# Fitting a nanobody to the sheet face of TATA-box-binding protein

The surface this nanobody covered was mostly β-sheet, where valine, leucine, alanine and threonine side chains lay among polar and charged ones, with loops along the edges. It belonged to TATA-box-binding protein from the TACK group of archaea.

Target sequence: MPQTKPIVSIENVVASASVDQRMDLNEITRKFADVEYHPDQFPGLVFRIKSPKTATLIFSSGKMVCTGAKSETMSRKAVKLVVQQLRKGGIKVKRCSCNYSEYCSLN

Starting nanobody (VHH): EVQLVESGGGLVQPGGSLRLSCAASGRLSSNSVMAWYRQAPGKGRELVAGISYGGTTDYADSVKGRFTISRDNAKNTLYLQMNSLRPEDTAVYYCAAAQNIYGLALKIALYGLLYWGQGTLVTVSS

This is the structural model for those sequences.
């Protein structure tokens, strides 16, 4: 059975990011019409952007996983854009810190 | 840049079988995943089955043992063999895909799908 707070870790070259905070996924769902959040099926919220065409999985732990980007650089840009959109939509998102593994990780 | 077109839906009697196909136009990479989702009337979209480029599969419990997902990487085609169909399998079935999944576990990648087909209707009824 899956855990209620999955931590997506990188064993190989798979990039993830983290903001240093808990995320209220229900608040995000209320404030953004196009996000997908079905906690009975998957504990993460899916935030999609068109350019770059990506899906960012956001977990209540603050972990984020980006799919669809063509490079590490584009993955970072996509996550940064998602964070910017969250802030523009009124979600308080603290500054994240990034380590050498390509994504911001604050946990 | 990737377009997905489903085919093979239709009306079938309970206990019957149907095979769905999904043709992908454009390039799917060797780190791509593909999946079938379905949406019954009045319900949310749910995962039916997923498959990695290398053939690792994942199935919803409700279809395990009855449905088989497969893909032909040379033809860029995804299949769903549906056996022992029940009225509760009635839904619009969607083909979906993502690529650039660098080492991400299949179960997680199946929630980051980026390309979706228009769907094909499967009706299981007498």
């Amino acid at each position: 059975m899956p855990q209620t707070k999955p931590i997506v870790s990188i064993e190989n070259v798979v990039a993830s990011a983290s903001v240093d905070q808990r995320m209220d996924l229900n608040e995000i769902t209320r404030k953004f019409a196009d996000v997908e959040y079905h906690p009975d099926q998957f504990p993460g919220l899916v935030f999609r952007i068109k350019s770059p065409k990506t899906a960012t999985l956001i977990f209540s732990s603050g972990k984020m996983v980006c799919t669809g980007a063509k490079s590490e650089t584009m993955s970072r840009k996509a996550v940064k854009l998602v964070v910017q959109q969250l802030r523009k939509g009124g979600i308080k998102v603290k500054r994240c810190s990034c380590n050498y593994s390509e994504y911001c990780s604050l946990n | 840049e990737v377009q997905l077109v489903e085919s093979g839906g239709g009306l079938v009697q309970p206990g019957g079988s149907l095979r769905l196909s999904c043709a992908a136009s454009g390039r799917l990479s060797s780190n791509s995943v593909m999946a079938w989702y379905r949406q019954a009337p009045g319900k949310g979209r749910e995962l039916v089955a997923g498959i990695s480029y290398g053939g690792t599969t994942d199935y919803a419990d409700s279809v395990k043992g009855r449905f088989t997902i497969s893909r032909d990487n040379a033809k860029n085609t995804l299949y769903l063999q549906m056996n022992s169909l029940r009225p509760e399998d009635t839904a619009v079935y969607y083909c979906a895909a993502a690529q650039n999944i660098y080492g991400l576990a299949l179960k997680i990648a199946l929630y980051g799908l980026l390309y979706w087909g228009q769907g094909t209707l499967v009706t299981v009824s007498s």

Residues were numbered sequentially along each chain, with no antibody scheme applied. Every structure, and every verdict on whether a swap helped, hurt or left binding alone, was computed rather than measured. Each mutant was built on the incumbent, the best design up to that point, and compared with it.

## 1. Gln99 to Ser

Swapping Gln99 to Ser in the binder's CDR3 left predicted binding about the same. Neither version could be placed reliably on the target, so there were no contacts to interpret. The starting design remained the incumbent.

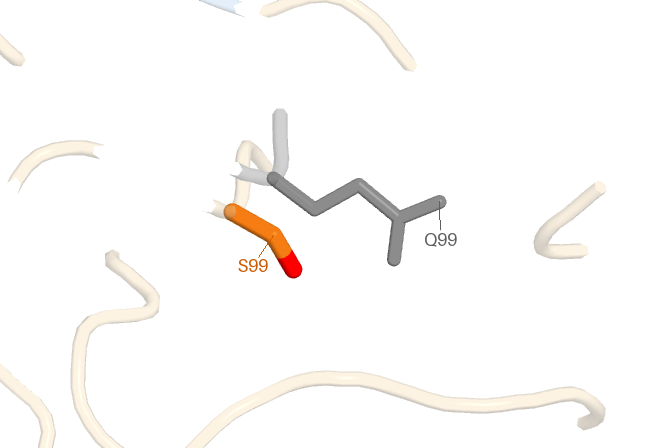
Gln99 to Ser, with the old side chain gray and the new one orange; target residues, blue in other close-ups, were too distant to draw. The close-ups each come from a single predicted structure, whose polar contacts are dashed; the text goes by what most predictions agree on, which may be fewer bonds.

## 2. Tyr102 to Phe

The CDR3 mutant Tyr102 to Phe performed on a par with the incumbent in silico. With or without the ring's hydroxyl group, the binding mode stayed uncertain, and the swap was not kept.

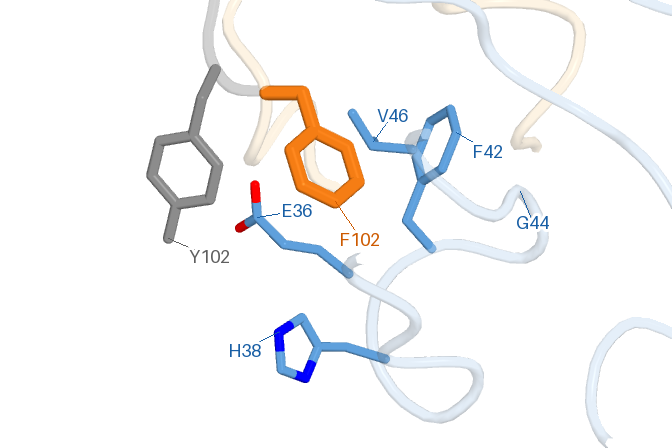
Tyr102 to Phe near target Glu36, His38, Phe42 and Val46, with the old binder laid onto the new pose.

## 3. Gly112 to Leu

With Gly112 to Leu in CDR3, the nanobody was predicted to bind better. It now adopted a well-defined pose, with Leu112 resting against target Ala55, Thr56, Leu57 and Thr67. Glycine had no side chain to offer these strand residues, whereas leucine probably anchored the loop by covering their nonpolar surfaces. This mutant became the incumbent.

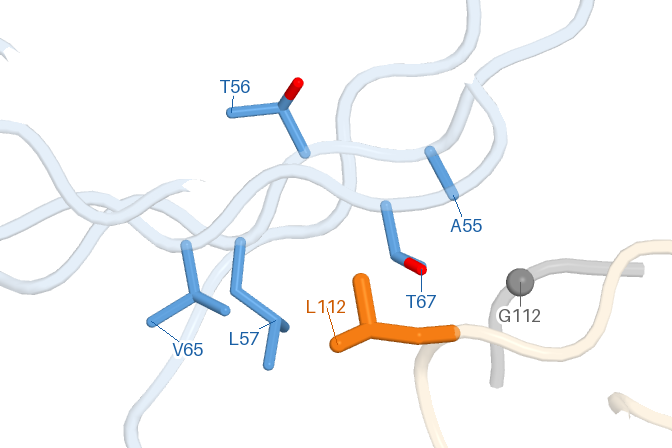
Gly112 to Leu beside target Ala55, Thr56, Leu57, Val65 and Thr67.

## 4. Arg27 to Gln and Ala98 to Leu

Combining Arg27 to Gln in CDR1 with Ala98 to Leu in CDR3 gave a mutant that outperformed the incumbent in silico. Arg27 had only grazed target Asn107, and Gln27 made no lasting contact. Leu98 reached target Thr67, which the short alanine had not. That added packing was the likelier cause, although this mutant alone could not separate the swaps. Both were carried forward.

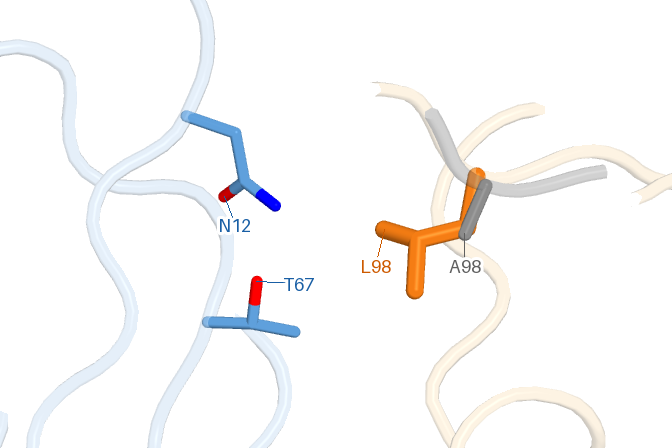
Ala98 to Leu with target Asn12 and Thr67.

## 5. Leu104 to Gly

The Leu104 to Gly mutant, altered in CDR3, was predicted to bind far more weakly. Leucine had lain against target Val14 and Leu106, while glycine held no steady contact. Binder Leu112 also lost its packing with target Thr56, so the extra flexibility may have unsettled more of the loop. The incumbent stayed.

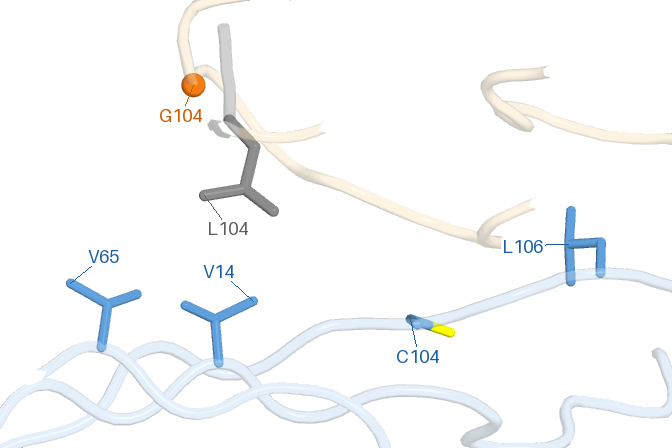
Leu104 to Gly among target Val14, Val65, Cys104 and Leu106.

## 6. Leu104 to Thr

At the same position, Leu104 to Thr gave tighter predicted binding and a new incumbent. The contacts did not explain the gain, since threonine merely brushed target Val14 and gave up target Leu106. Its β-branched side chain may have restrained the loop in a way that glycine could not.

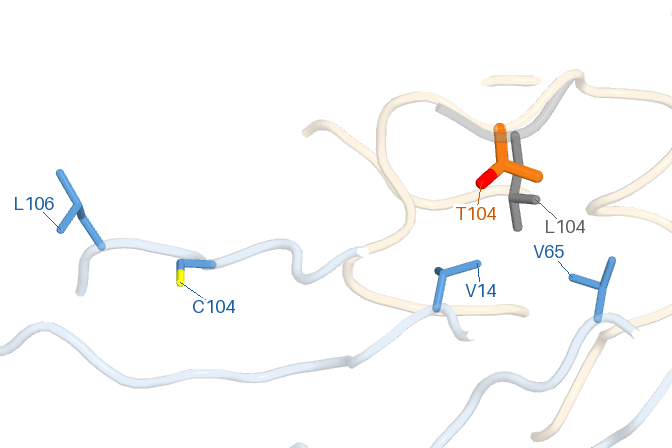
Leu104 to Thr among target Val14, Val65, Cys104 and Leu106.

## 7. Leu98 to Asn and Ile101 to Leu

The CDR3 pair Leu98 to Asn and Ile101 to Leu underperformed in silico and was dropped. Asn98 traded packing against target Thr67 for a hydrogen bond to target Asn12, while binder Asn100 lost its backbone hydrogen bond to that same residue. Position 101 skimmed target Asn12, Val14 and Thr67 with either side chain. The new polar contact apparently did not repay the losses, though neither swap was tested alone.

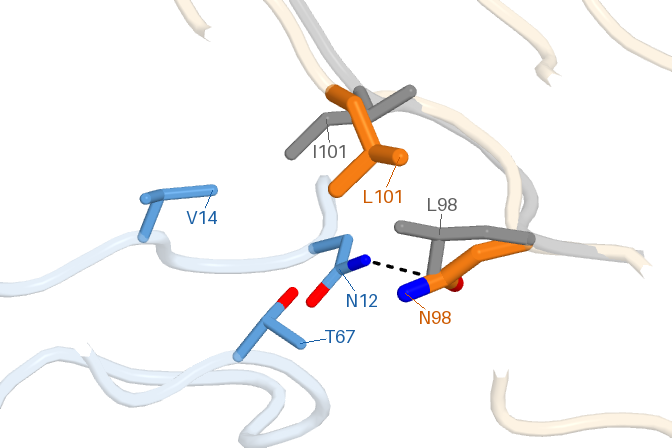
Leu98 to Asn and Ile101 to Leu with target Asn12, Val14 and Thr67.

## 8. Tyr102 to Gly

After the swap of Tyr102 to Gly in CDR3, the design was predicted to bind worse. The binder's tyrosine had leaned on target Tyr103 and formed a backbone hydrogen bond with it, whereas glycine kept only a faint touch. In this loop, which carried Thr104, nothing seemed to replace those interactions. The incumbent was unchanged.

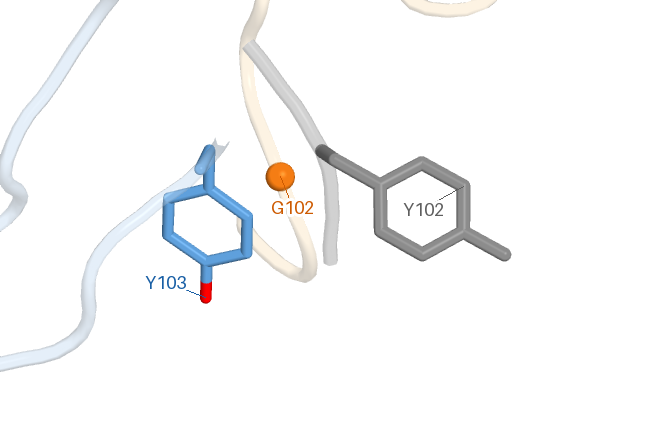
Binder Tyr102 to Gly next to target Tyr103.

## 9. Gln27 to Arg

Reverting Gln27 to Arg in CDR1 made no appreciable difference to predicted binding. Neither residue engaged the target steadily, and Gln27 stayed. Because this position appeared indifferent, the gain in mutant 4 most likely came from Leu98.

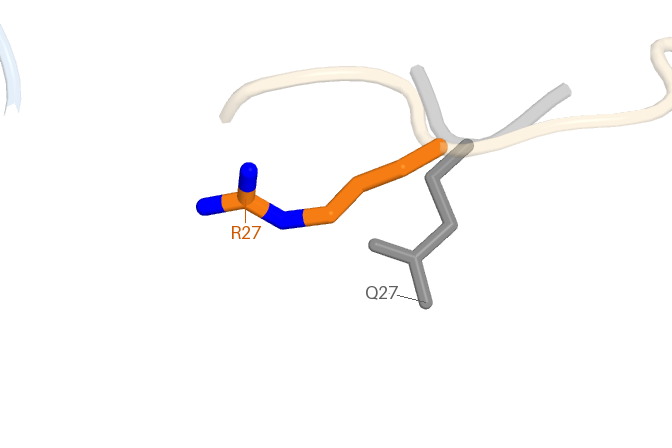
Gln27 to Arg, with no target residue near enough to draw.

## 10. Tyr111 to Trp

Changing Tyr111 to Trp in CDR3 produced a mutant predicted to bind far worse. Tyrosine had sat against target Phe42 and Leu57. The larger indole kept Phe42 but left Leu57 for target His38, Gln41 and Val46. Elsewhere, binder Tyr102 gained packing with target Cys104, and binder Leu112 lost target Thr56. The bulkier ring probably shifted the loop's seating on the sheet, which the new contacts could not offset. Tyr111 was retained.

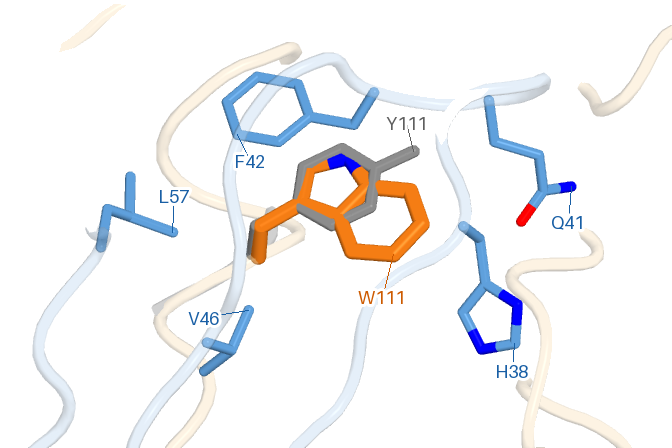
Tyr111 to Trp amid target His38, Gln41, Phe42, Val46 and Leu57.

## 11. Gln99 to Asn and Leu112 to Val

Shortening two CDR3 side chains, Gln99 to Asn and Leu112 to Val, made the design underperform by a wide margin in silico. Gln99 had only brushed target Asn12, whereas Leu112 had covered the target patch from Ala55 to Leu57, along with Thr67. The mutant had no dependable pose and was discarded. Valine's shorter reach was a plausible cause, but the pairing left that unproven.

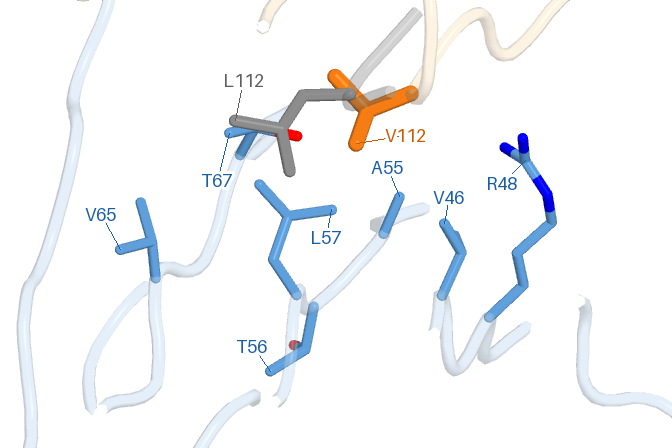
Leu112 to Val with target residues including Ala55, Thr56, Leu57 and Thr67.

## 12. Asn100 to Glu and Gly103 to Lys

Much weaker binding was predicted for Asn100 to Glu together with Gly103 to Lys, both in CDR3. Asn100 had packed against target Glu11 and made a backbone hydrogen bond to target Asn12. Glu100 hardly met either, perhaps because Glu11 repelled it. Lys103 lost glycine's light touch on target Tyr103, and binder Leu112 slipped off target Thr56. Either swap could have contributed, and neither was kept.

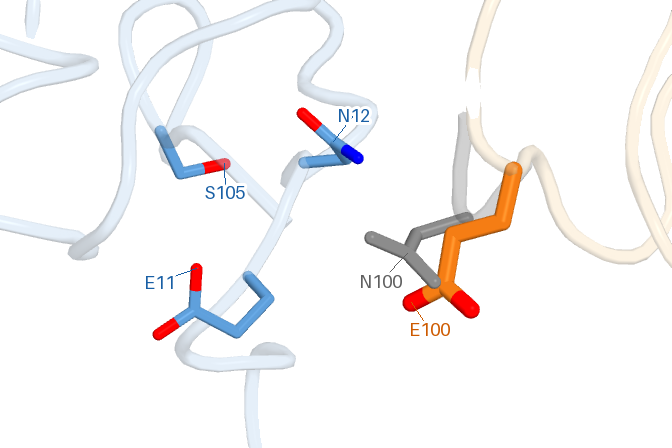
Asn100 to Glu near target Glu11, Asn12 and Ser105.

## 13. Gly103 to Ala and Leu112 to Pro

A mutant carrying Gly103 to Ala and Leu112 to Pro in CDR3 was predicted to bind far worse, so the incumbent stood. No trustworthy pose remained. Proline has neither leucine's reach nor a backbone NH, and it may have both uncovered the patch around target Leu57 and bent the loop. Binder Gly103 had only grazed target Tyr103, but alanine could also have restricted the backbone there.

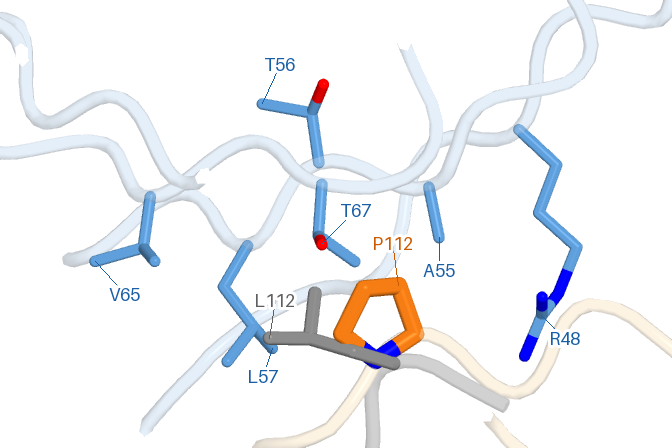
Leu112 to Pro, laid onto the earlier design's pose, near target Ala55, Thr56, Leu57 and Thr67.

## 14. Tyr111 to Ala and Leu112 to Met

The neighboring CDR3 swaps Tyr111 to Ala and Leu112 to Met heavily underperformed in silico. Ala111 still met target Phe42 and Leu57, though a methyl group buries much less surface than a ring. Met112 held target Leu57 and Thr67 but let go of Ala55 and Thr56. Thinner packing at either position or both probably accounted for the drop, and the pair was set aside.

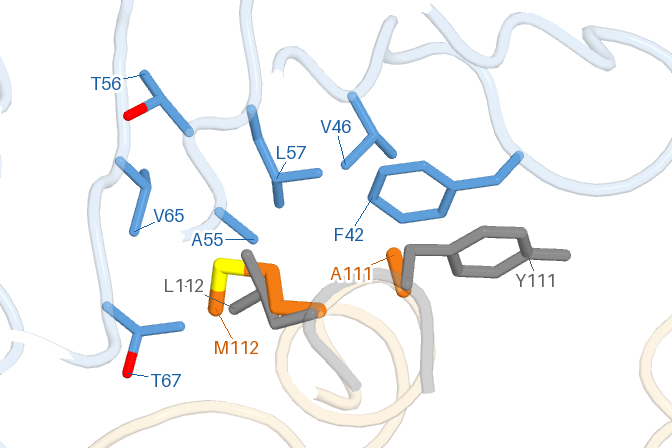
Tyr111 to Ala and Leu112 to Met with target Phe42, Ala55, Thr56, Leu57 and Thr67.

## 15. Asn100 to Phe and Tyr111 to Phe

With Asn100 to Phe and Tyr111 to Phe in CDR3, the nanobody was predicted to bind much more weakly. Asn100 had engaged target Glu11 and Asn12, and Tyr111 had covered target Phe42 and Leu57. The mutant's placement was too uncertain to show whether the added bulk at 100 or the missing hydroxyl at 111 mattered more. Both swaps were dropped.

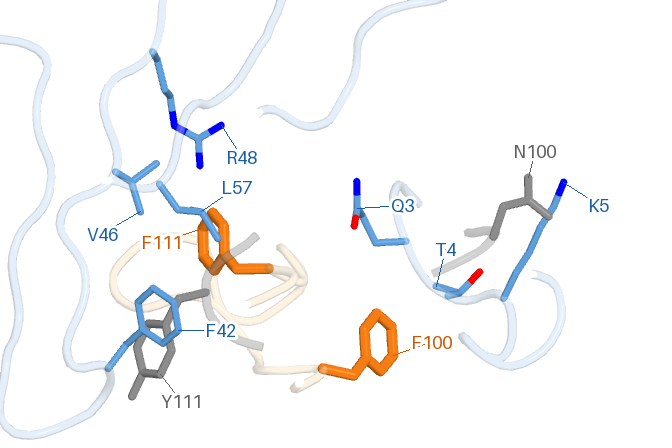
Asn100 to Phe and Tyr111 to Phe with target residues including Gln3, Lys5, Phe42 and Leu57.

## 16. Tyr102 to Gly and Thr104 to Leu

Together, Tyr102 to Gly and Thr104 to Leu in CDR3 outperformed the incumbent in silico, and both were kept. Gly102 gave up the packing and hydrogen bond with target Tyr103 and lightly touched target Val14, Glu102 and Cys104. Leu104 settled against target Val14, which threonine had only brushed. Binder Gln99 gained packing with target Leu106, while binder Asn100 left target Glu11 to lie against Cys104 and hydrogen-bond to the backbone of Ser105.

Each swap had been unfavorable without the other: Gly102 lost ground alongside Thr104 in mutant 8, and Leu104 trailed threonine alongside Tyr102 in mutant 6. The positions therefore appeared coupled, perhaps because glycine allowed a different loop shape that leucine then supported.

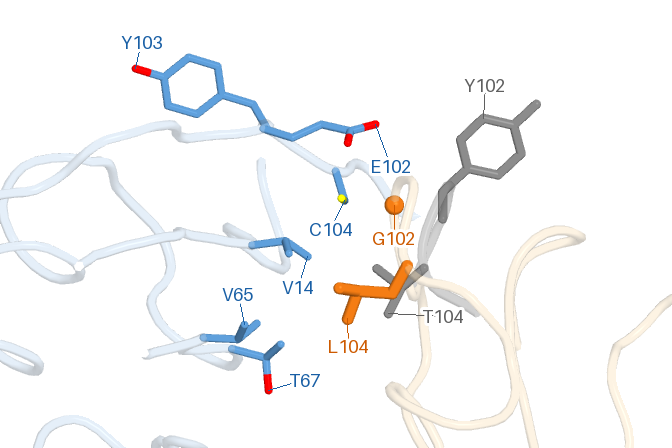
Tyr102 to Gly and Thr104 to Leu with target Val14, Glu102, Tyr103 and Cys104.

## 17. Ser29 to Arg

In CDR1, Ser29 to Arg led to weaker predicted binding. Serine had nestled against target Leu106, and arginine instead formed a salt bridge with target Glu11. Meanwhile, binder Gln99 lost target Leu106, and the hydrogen bonds from binder Asn100 to target Ser105 and from binder Gly103 to target Glu102 disappeared. The charge pair seemingly cost more in nearby fit than it returned, so Ser29 stayed.

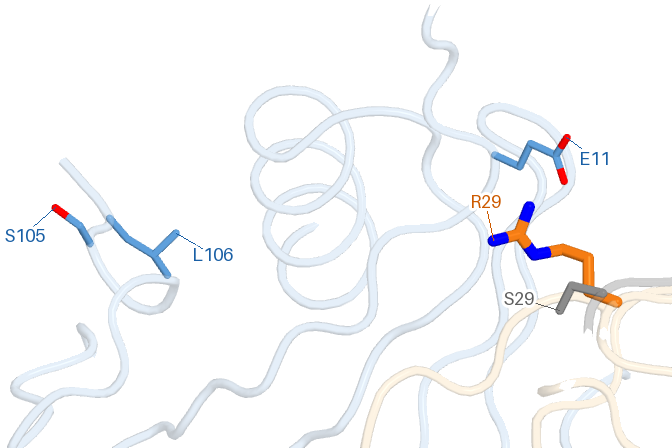
Ser29 to Arg beside target Glu11, Ser105 and Leu106.

## 18. Gly103 to Pro and Tyr111 to Leu

The CDR3 combination of Gly103 to Pro and Tyr111 to Leu was predicted to bind far worse and was not adopted. The complex no longer had a reliable arrangement. Proline may have prevented the backbone hydrogen bond that Gly103 made to target Glu102, and leucine may have fitted target Phe42 and Leu57 less well than a flat ring. The two effects could not be separated.

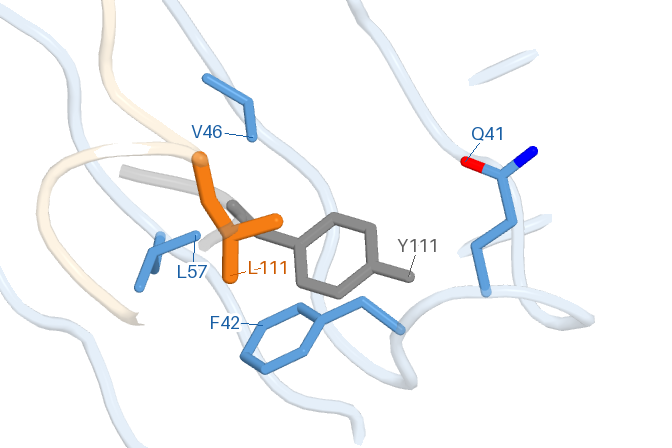
Tyr111 to Leu with target Gln41, Phe42, Val46 and Leu57.

## The resulting design and the target's preferences

Mutant 16 was the best overall and was predicted to bind far better than the start, with a confidently modelled interface. Its net changes were Arg27 to Gln, Ala98 to Leu, Tyr102 to Gly and Gly112 to Leu.

Final nanobody: EVQLVESGGGLVQPGGSLRLSCAASGQLSSNSVMAWYRQAPGKGRELVAGISYGGTTDYADSVKGRFTISRDNAKNTLYLQMNSLRPEDTAVYYCAALQNIGGLALKIALYLLLYWGQGTLVTVSS

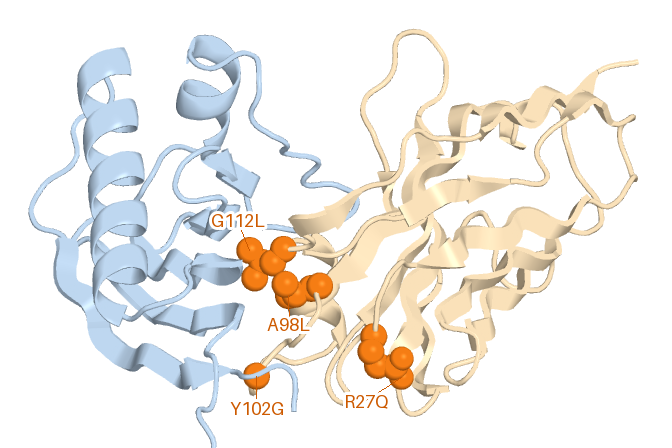
The whole final complex, with the target pale blue, the binder pale orange and side chains that differed from the start as orange spheres.

The predictions favored a hydrophobic anchor in CDR3. Binder Leu112 covered target Ala55, Thr56, Leu57, Val65 and Thr67, binder Tyr111 spanned target Phe42 and Leu57, and binder Ile108 also met Phe42. Backbone hydrogen bonds tied binder Leu112, Leu113 and Leu114 to target Thr67, Arg48 and Lys53, respectively. In the framework, which was never varied, Arg45 formed a salt bridge with target Glu36 despite lying near the like charge of target Arg48, and Leu47 made a backbone hydrogen bond to target Gln41.

Earlier in CDR3, the predictions favored leucine at 98 and the pairing of Gly102 with Leu104, in a loop that retained the hydrogen-bonding Asn100 and Gly103. In CDR1, serine was preferred to arginine at 29, while 27 accepted either glutamine or arginine.

They disfavored glycine at 104 and tryptophan at 111. Every mutant that replaced Asn100, Gly103, Tyr111 or Leu112 was predicted to bind far worse, although most carried two swaps. On balance, the computed preference was for tyrosine and leucine side by side on the sheet, with small residues where the loop hydrogen-bonded to the target.